# Fitting a minibinder to an acidic helical surface

A surface rich in glutamates asks two things of a binder. Its charged groups need water or polar partners, while the hydrophobic side chains between them offer places to pack. Our target, a DUF3895 domain-containing protein from Bacillaceae, presents this mixture on a largely helical site.

Target sequence: MGQISFEDLFAEQAKEKRESTPTPLYKEILALIESEISSALEICECLIESGQVSNERYSSNKPKAYPKICSLLDEMVQQGNVIFIADKNKKDRIYRLNKK

Starting minibinder, 81 residues: MRIRARARRFFINLYRVRLTVRGRQFTFYYNFKSRKLAALGMLGYPESAREFLKDIARRVIREFLARGDQDEMEMELEVDQ

Predicted starting complex, target first:
């Protein structure tokens, strides 16, 4: 290895990240869609597990963040980045990357 | 550098890998069907740092799948800088 060490880059980035705003949630969602995670519920659970959205839930155990995640996905559909496939059993909206 | 790794199945086709590096935790989701890996919470880091940790996460997933006998795996890796 002849480059700057990973630890040096990591330390510098952590400092700068503290001073800047967090990465927009839609970019995190897009990364999951790019990996072909197509279920809005699964996307929501991934974001909850990683600490990106609240773990608050309705009494049905459905994440309270689910409508927000679907709203962001629908915006991506409007922008042409994502395709809406179906609302599986009217309980889980399915999307995929719009590959062109 | 020492990296602590934990892996488990998160959904039927999704595996979660968490890497701890100097007290900082990074989360990855591996889609077994597409064979693609998503890195979360790293968009503010240089691409080289993200790709390096993704390579480590792929190694952890390969080991986890090869063992095939655990619900969750924990291991430590010593890697070059």
């Amino acid at each position: 290895m002849g480059q700057i060490s990973f630890e040096d880059l990591f330390a510098e980035q952590a400092k700068e990240k503290r001073e800047s705003t967090p990465t927009p949630l839609y970019k995190e969602i897009l990364a999951l869609i790019e990996s072909e995670i197509s279920s809005a519920l699964e996307i929501c659970e991934c974001l909850i597990e990683s600490g990106q959205v609240s773990n608050e839930r309705y009494s049905s155990n459905k994440p309270k963040a689910y409508p927000k995640i679907c709203s962001l996905l629908d915006e991506m559909v409007q922008q042409g980045n994502v395709i809406f496939i179906a609302d599986k059993n009217k309980k889980d909206r399915i999307y995929r990357l719009n590959k062109k | 550098m020492r990296i602590r790794a934990r892996a488990r199945r998160f959904f039927i086709n999704l595996y979660r890998v968490r890497l701890t590096v100097r007290g900082r935790q990074f989360t990855f989701y591996y889609n077994f069907k597409s064979r693609k890996l998503a890195a979360l919470g790293m968009l503010g880091y240089p691409e080289s740092a993200r790709e390096f940790l993704k390579d480590i996460a792929r190694r952890v997933i390969r080991e986890f799948l090869a063992r095939g006998d655990q619900d969750e795996m924990e291991m430590e890796l010593e890697v070059d800088q």

Nothing here is measured in a lab: structures and outcomes alike are computer predictions. The binder meets the target mainly through its strands and loops. In each round, a script mutates the working design, meaning the best one so far.

## Round 1: K36E, A39F and G44A

Do K36E, A39F and G44A do anything to binding? Yes, they weaken predicted binding sharply, and all are dropped.

Binder K36, on strand 4, rests against target S35 and forms a salt bridge with target E36, though it also lies near target K99. Binder A39 and G44 have no lasting contacts. The mutant cannot be placed on the target with confidence. Turning a salt bridge into repulsion is a plausible cause, but the mutations are not tested separately.

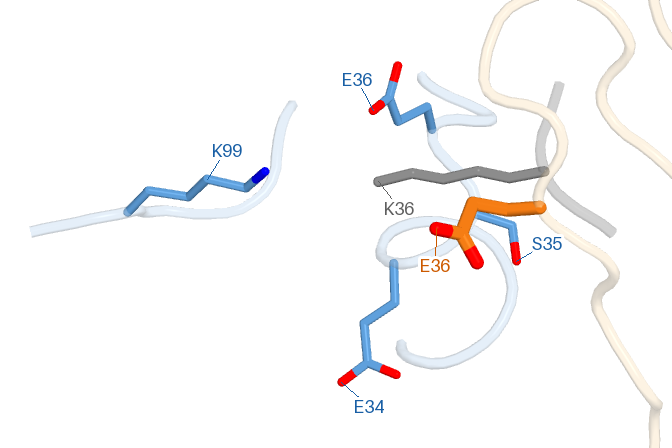
K36E, with the old side chain in gray, the new one in orange, and target E34, S35, E36 and K99 in blue. The close-ups each come from a single predicted structure, whose polar contacts are dashed; the text follows the consensus of the predictions, so the two can differ.

## Round 2: F26I

What is the verdict on F26I? Neutral in the prediction, so F26 stays.

This strand 3 ring lies against target F10, which isoleucine only grazes. The full aromatic contact appears dispensable.

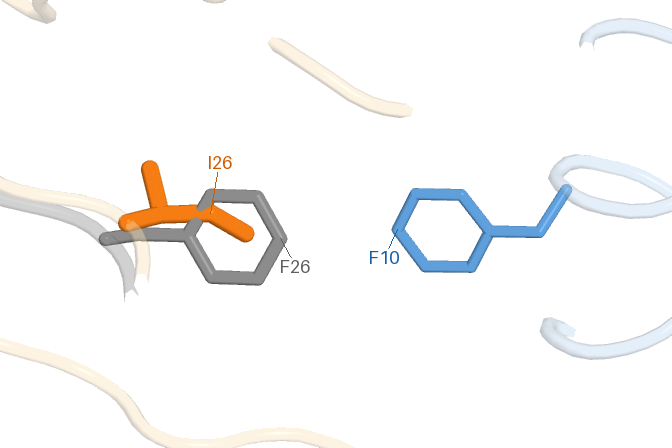
F26I beside target F10.

## Round 3: L37F, L40F and G44N

Would a colleague be right to expect poorer binding from L37F, L40F and G44N? Yes, predicted binding is far poorer, and the set is discarded.

On strand 4, binder L37 brushes target S35 and binder L40 sits against target L32, while the loop residue G44 has no regular partner. The mutant finds no reliable position on the target. Two bulkier rings may spoil the fit, or the loop may miss glycine's flexibility.

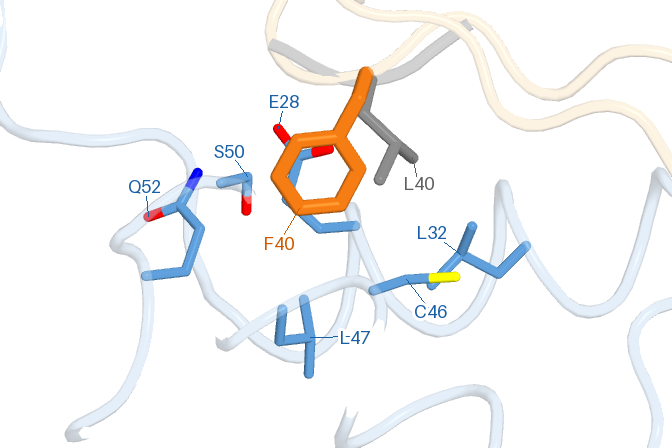
L40F among target E28, L32, C46, L47, S50 and Q52.

## Round 4: A39S

Does A39S affect binding at all? Yes, it is predicted to weaken it, so alanine stays.

Binder A39, on strand 4, makes no consistent contact, and serine only skims target A31. These contacts do not explain the loss.

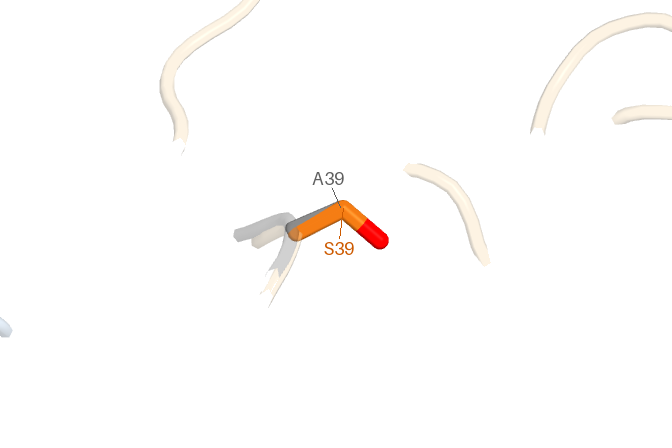
A39S, with no target residue close enough to draw.

## Round 5: Y29F

How does Y29F fare? It brings a large predicted gain and becomes the working design.

On strand 3, the tyrosine lies against target C46 and hydrogen-bonds to its backbone. Phenylalanine gives up that bond and packs against both C46 and E49 of the target. A backbone hydrogen bond from binder A38 to target S35 also disappears.

Only a hydroxyl has been removed. Burying that group may cost more than its hydrogen bond repays, or the ring may settle better without it.

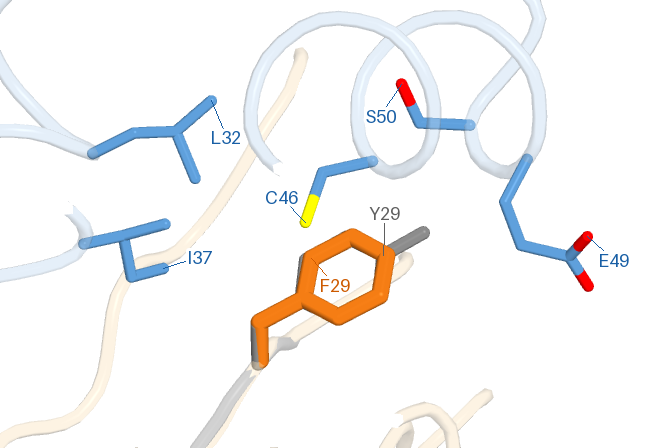
Y29F among target L32, I37, C46, E49 and S50.

## Round 6: V79P

Does the V79P variant bind more poorly than the working design? No, predicted binding is comparable, and valine stays.

Neither residue holds a target contact from this spot on strand 5. Proline often disrupts strands, but seems tolerated this near the chain's end.

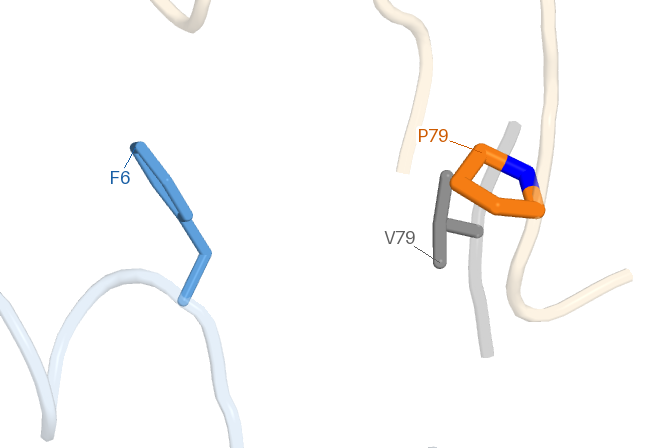
V79P with target F6.

## Round 7: R22I

Does R22I make any difference? Not really: it is computed to be neutral and is not kept.

This loop position trades packing against target F6 for target E7. Binder A49 and L53 pick up target F10, while A49 leaves target L9. The exchanges may simply cancel.

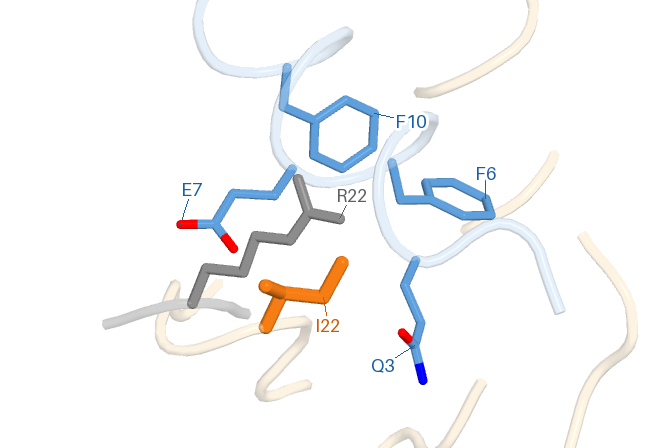
R22I near target Q3, F6, E7 and F10.

## Round 8: R24M

What is the verdict on R24M? Predicted binding is about the same, so arginine remains.

From strand 3, binder R24 only brushes target F10 and Q13 in the working design. Methionine settles against target A14 instead, to no evident advantage.

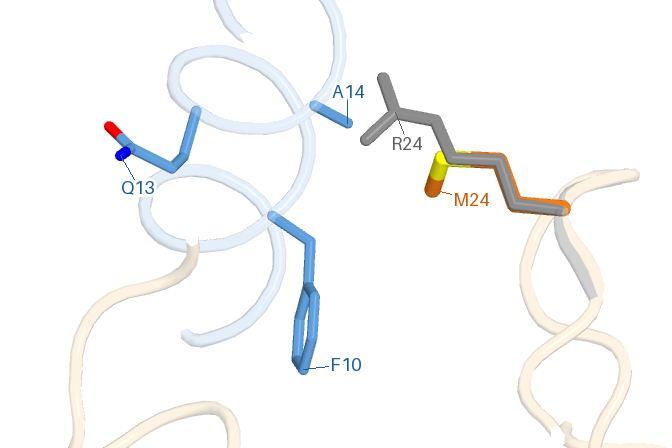
R24M near target F10, Q13 and A14.

## Round 9: F52L

Should we expect weaker binding from F52L? No, modelled binding is similar, and the working design is unchanged.

Binder F52, on helix 1, has no persistent target contact. The leucine and its neighbor L53 both reach target F6, so added contact does not always bring a predicted gain.

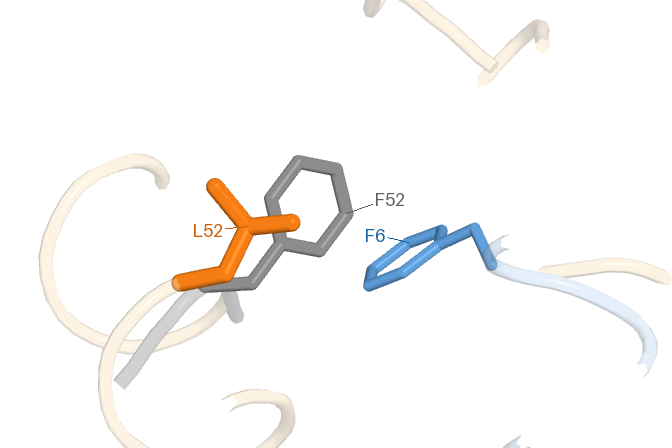
F52L beside target F6.

## Round 10: V79K

Does V79K change binding? Not appreciably in the prediction, so it is set aside.

A positive charge might suit an acidic target, but lysine, like valine, finds no steady partner from this strand 5 position.

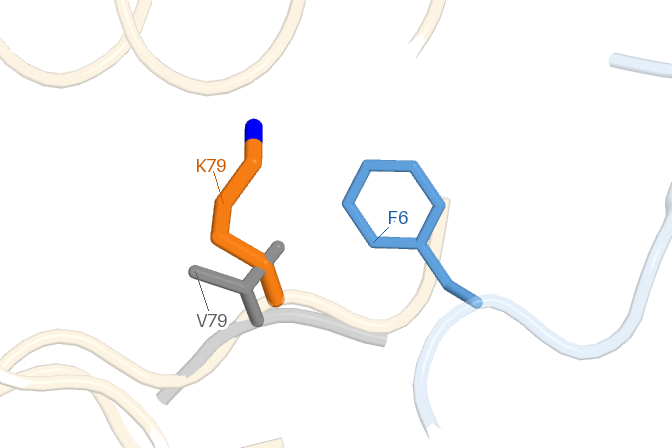
V79K with target F6.

## Round 11: V79G

How does V79G fare? It is predicted to be neutral, and valine stays.

Glycine removes the side chain, but there is no target contact to lose. Together with proline and lysine, it suggests that binder position 79 matters little to the interface.

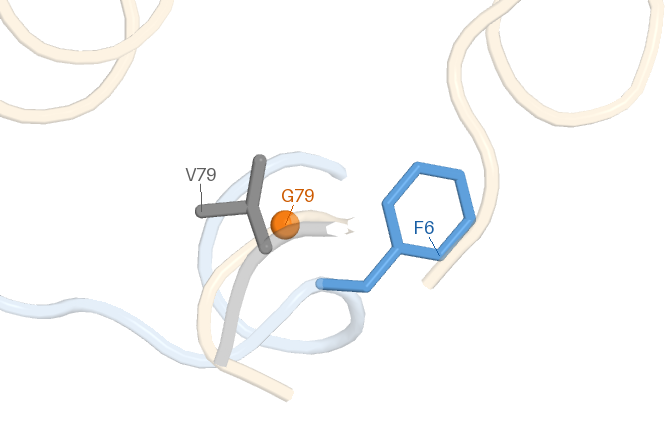
V79G with target F6.

## Round 12: T27N, L40I and P46A

Would a colleague be right to expect weaker binding from T27N, L40I and P46A? No, predicted binding is stronger, and all three enter the working design.

On strand 3, binder N27 keeps threonine's contact with target S50. On strand 4, I40 retains target L32 and S50 and exchanges C46 for E28 and Q52. In the loop, A46 loses proline's faint contact with target L9. Elsewhere, binder F29 gains target L32, and binder Y45 stops packing against target Q13.

Isoleucine's branched shape suits strands and may improve the fit around target L32, but no single mutation can take the credit.

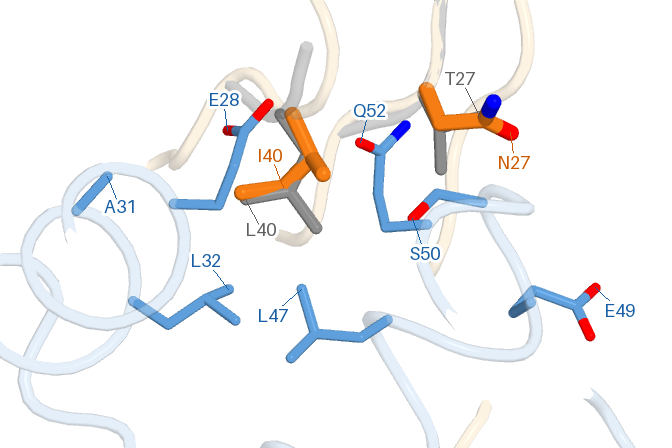
L40I and T27N among target E28, A31, L32, L47, E49, S50 and Q52.

## Round 13: F10M

Does F10M in the binder do anything to binding? Yes, it strengthens predicted binding and is carried forward.

On strand 1, methionine covers the same target residues as the ring: E45, C46 and E49. Binder L14 now also reaches target C46, while binder Y45 loses target F10. A flexible chain may follow this surface better than a rigid ring, leaving room for L14.

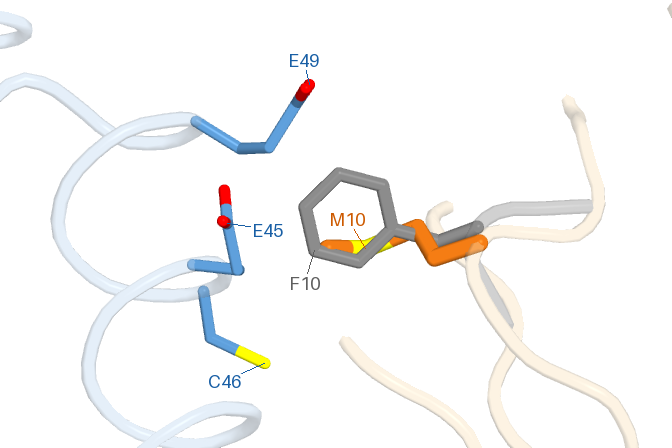
Binder F10M against target E45, C46 and E49.

## Round 14: A38T, I40F and G41K

What is the verdict on A38T, I40F and G41K? Strongly detrimental in the prediction, so none is kept.

On strand 4, T38 keeps target L32 and adds target A31 and a hydrogen bond to S35, while F40 adds target L47. In the loop, glycine's backbone hydrogen bond to target E28 is lost, and lysine only grazes target E28 and Q52. Binder R18 loses its salt bridge to target E49, and binder N27 and L43 come away from target S50 and E28, respectively. The combined bulk may push neighboring contacts apart.

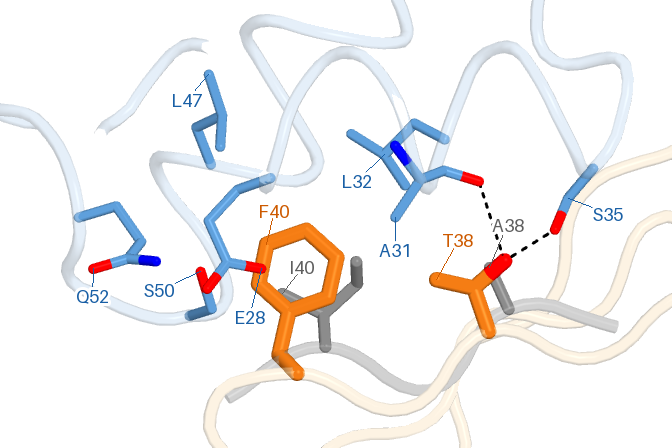
I40F and A38T among target E28, A31, L32, S35, L47, S50 and Q52.

## Round 15: F29L

Does the F29L variant bind more poorly than the working design? Yes, it is predicted to bind far more poorly, so F29 stays.

The strand 3 ring spans target L32, C46, E49 and S50, whereas leucine reaches only I37 and C46. Binder R18 loses its salt bridge to target E49, and binder I40 loses target E28. Hydrophobicity alone seems insufficient: of tyrosine, phenylalanine and leucine, the predictions prefer the broad ring without a polar tip.

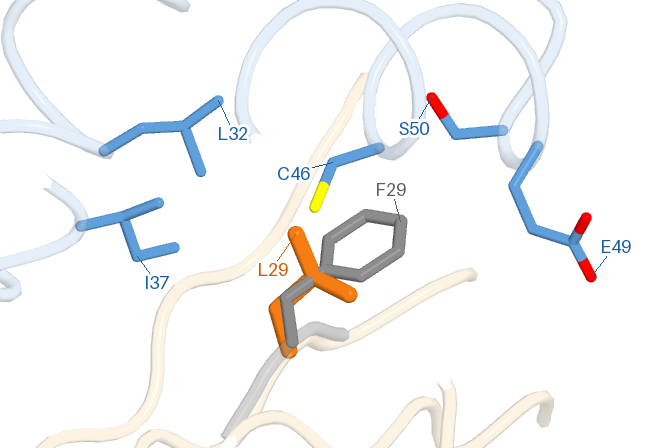
F29L among target L32, I37, C46, E49 and S50.

## Round 16: R22D, R24Y and I40F

Do R22D, R24Y and I40F alter binding? Yes, they are predicted to weaken it, and they are dropped.

In the working design, loop residue R22 lies against target F6 and forms a salt bridge with target E7. On strand 3, R24 lies against target F10 and hydrogen-bonds to target Q13. Neither replacement holds a contact. Binder F40 trades target Q52 for L47.

Binder A38 and Y45 gain target A31 and F10, respectively, but binder R18's salt bridge to target E49 and L43's packing against target E28 are lost. Both losses also occur in round 14, which casts suspicion on I40F without isolating it.

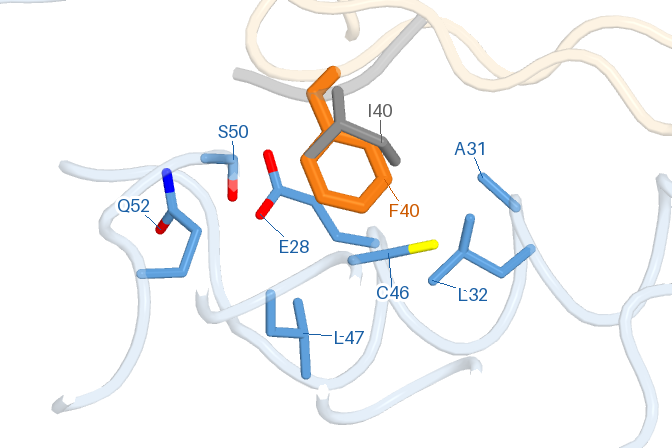
I40F among target E28, A31, L32, C46, L47, S50 and Q52.

## The resulting design

The best design carries F10M, T27N, Y29F, L40I and P46A. Its predicted binding is far better than the starting design's, and its interface is modelled with confidence.

Final sequence: MRIRARARRMFINLYRVRLTVRGRQFNFFYNFKSRKLAAIGMLGYAESAREFLKDIARRVIREFLARGDQDEMEMELEVDQ

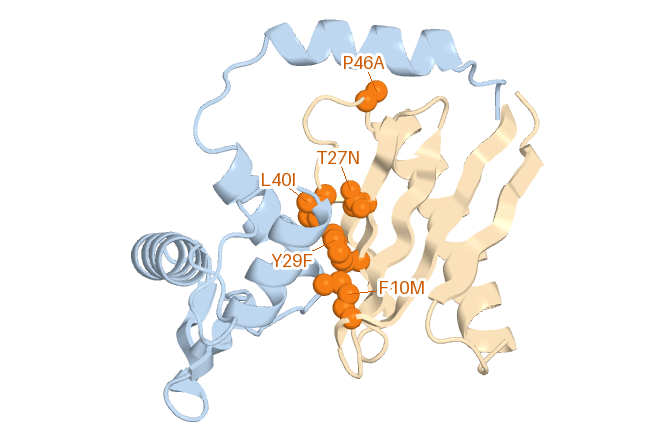
The final complex, with the target in pale blue, the binder in pale orange, and side chains that differ from the start as orange spheres.

## What this target wants

The predictions favor well-fitted nonpolar side chains over target L32, C46, E49 and S50. The clearest preferences are phenylalanine at binder position 29, over tyrosine or leucine, and methionine at position 10, over phenylalanine. Isoleucine at 40 extends this patch, though it is only tested alongside other mutations.

Polar contacts surround that core in the final model. Binder R8, R16 and R18 form salt bridges with target E49, binder K36 with target E36, and binder R22 with target E7. Binder N31, S34 and G41 add hydrogen bonds involving backbone atoms. Most of these positions are never tested alone, and replacing R22 in an earlier design is neutral. So are the single mutations at binder positions 24, 26, 52 and 79.

The predictions disfavor serine at binder position 39, along with the combinations that reverse the charge at 36 or put phenylalanine at 40. They favor keeping positions 38 to 41 compact and leaving positive charges facing the target's glutamates.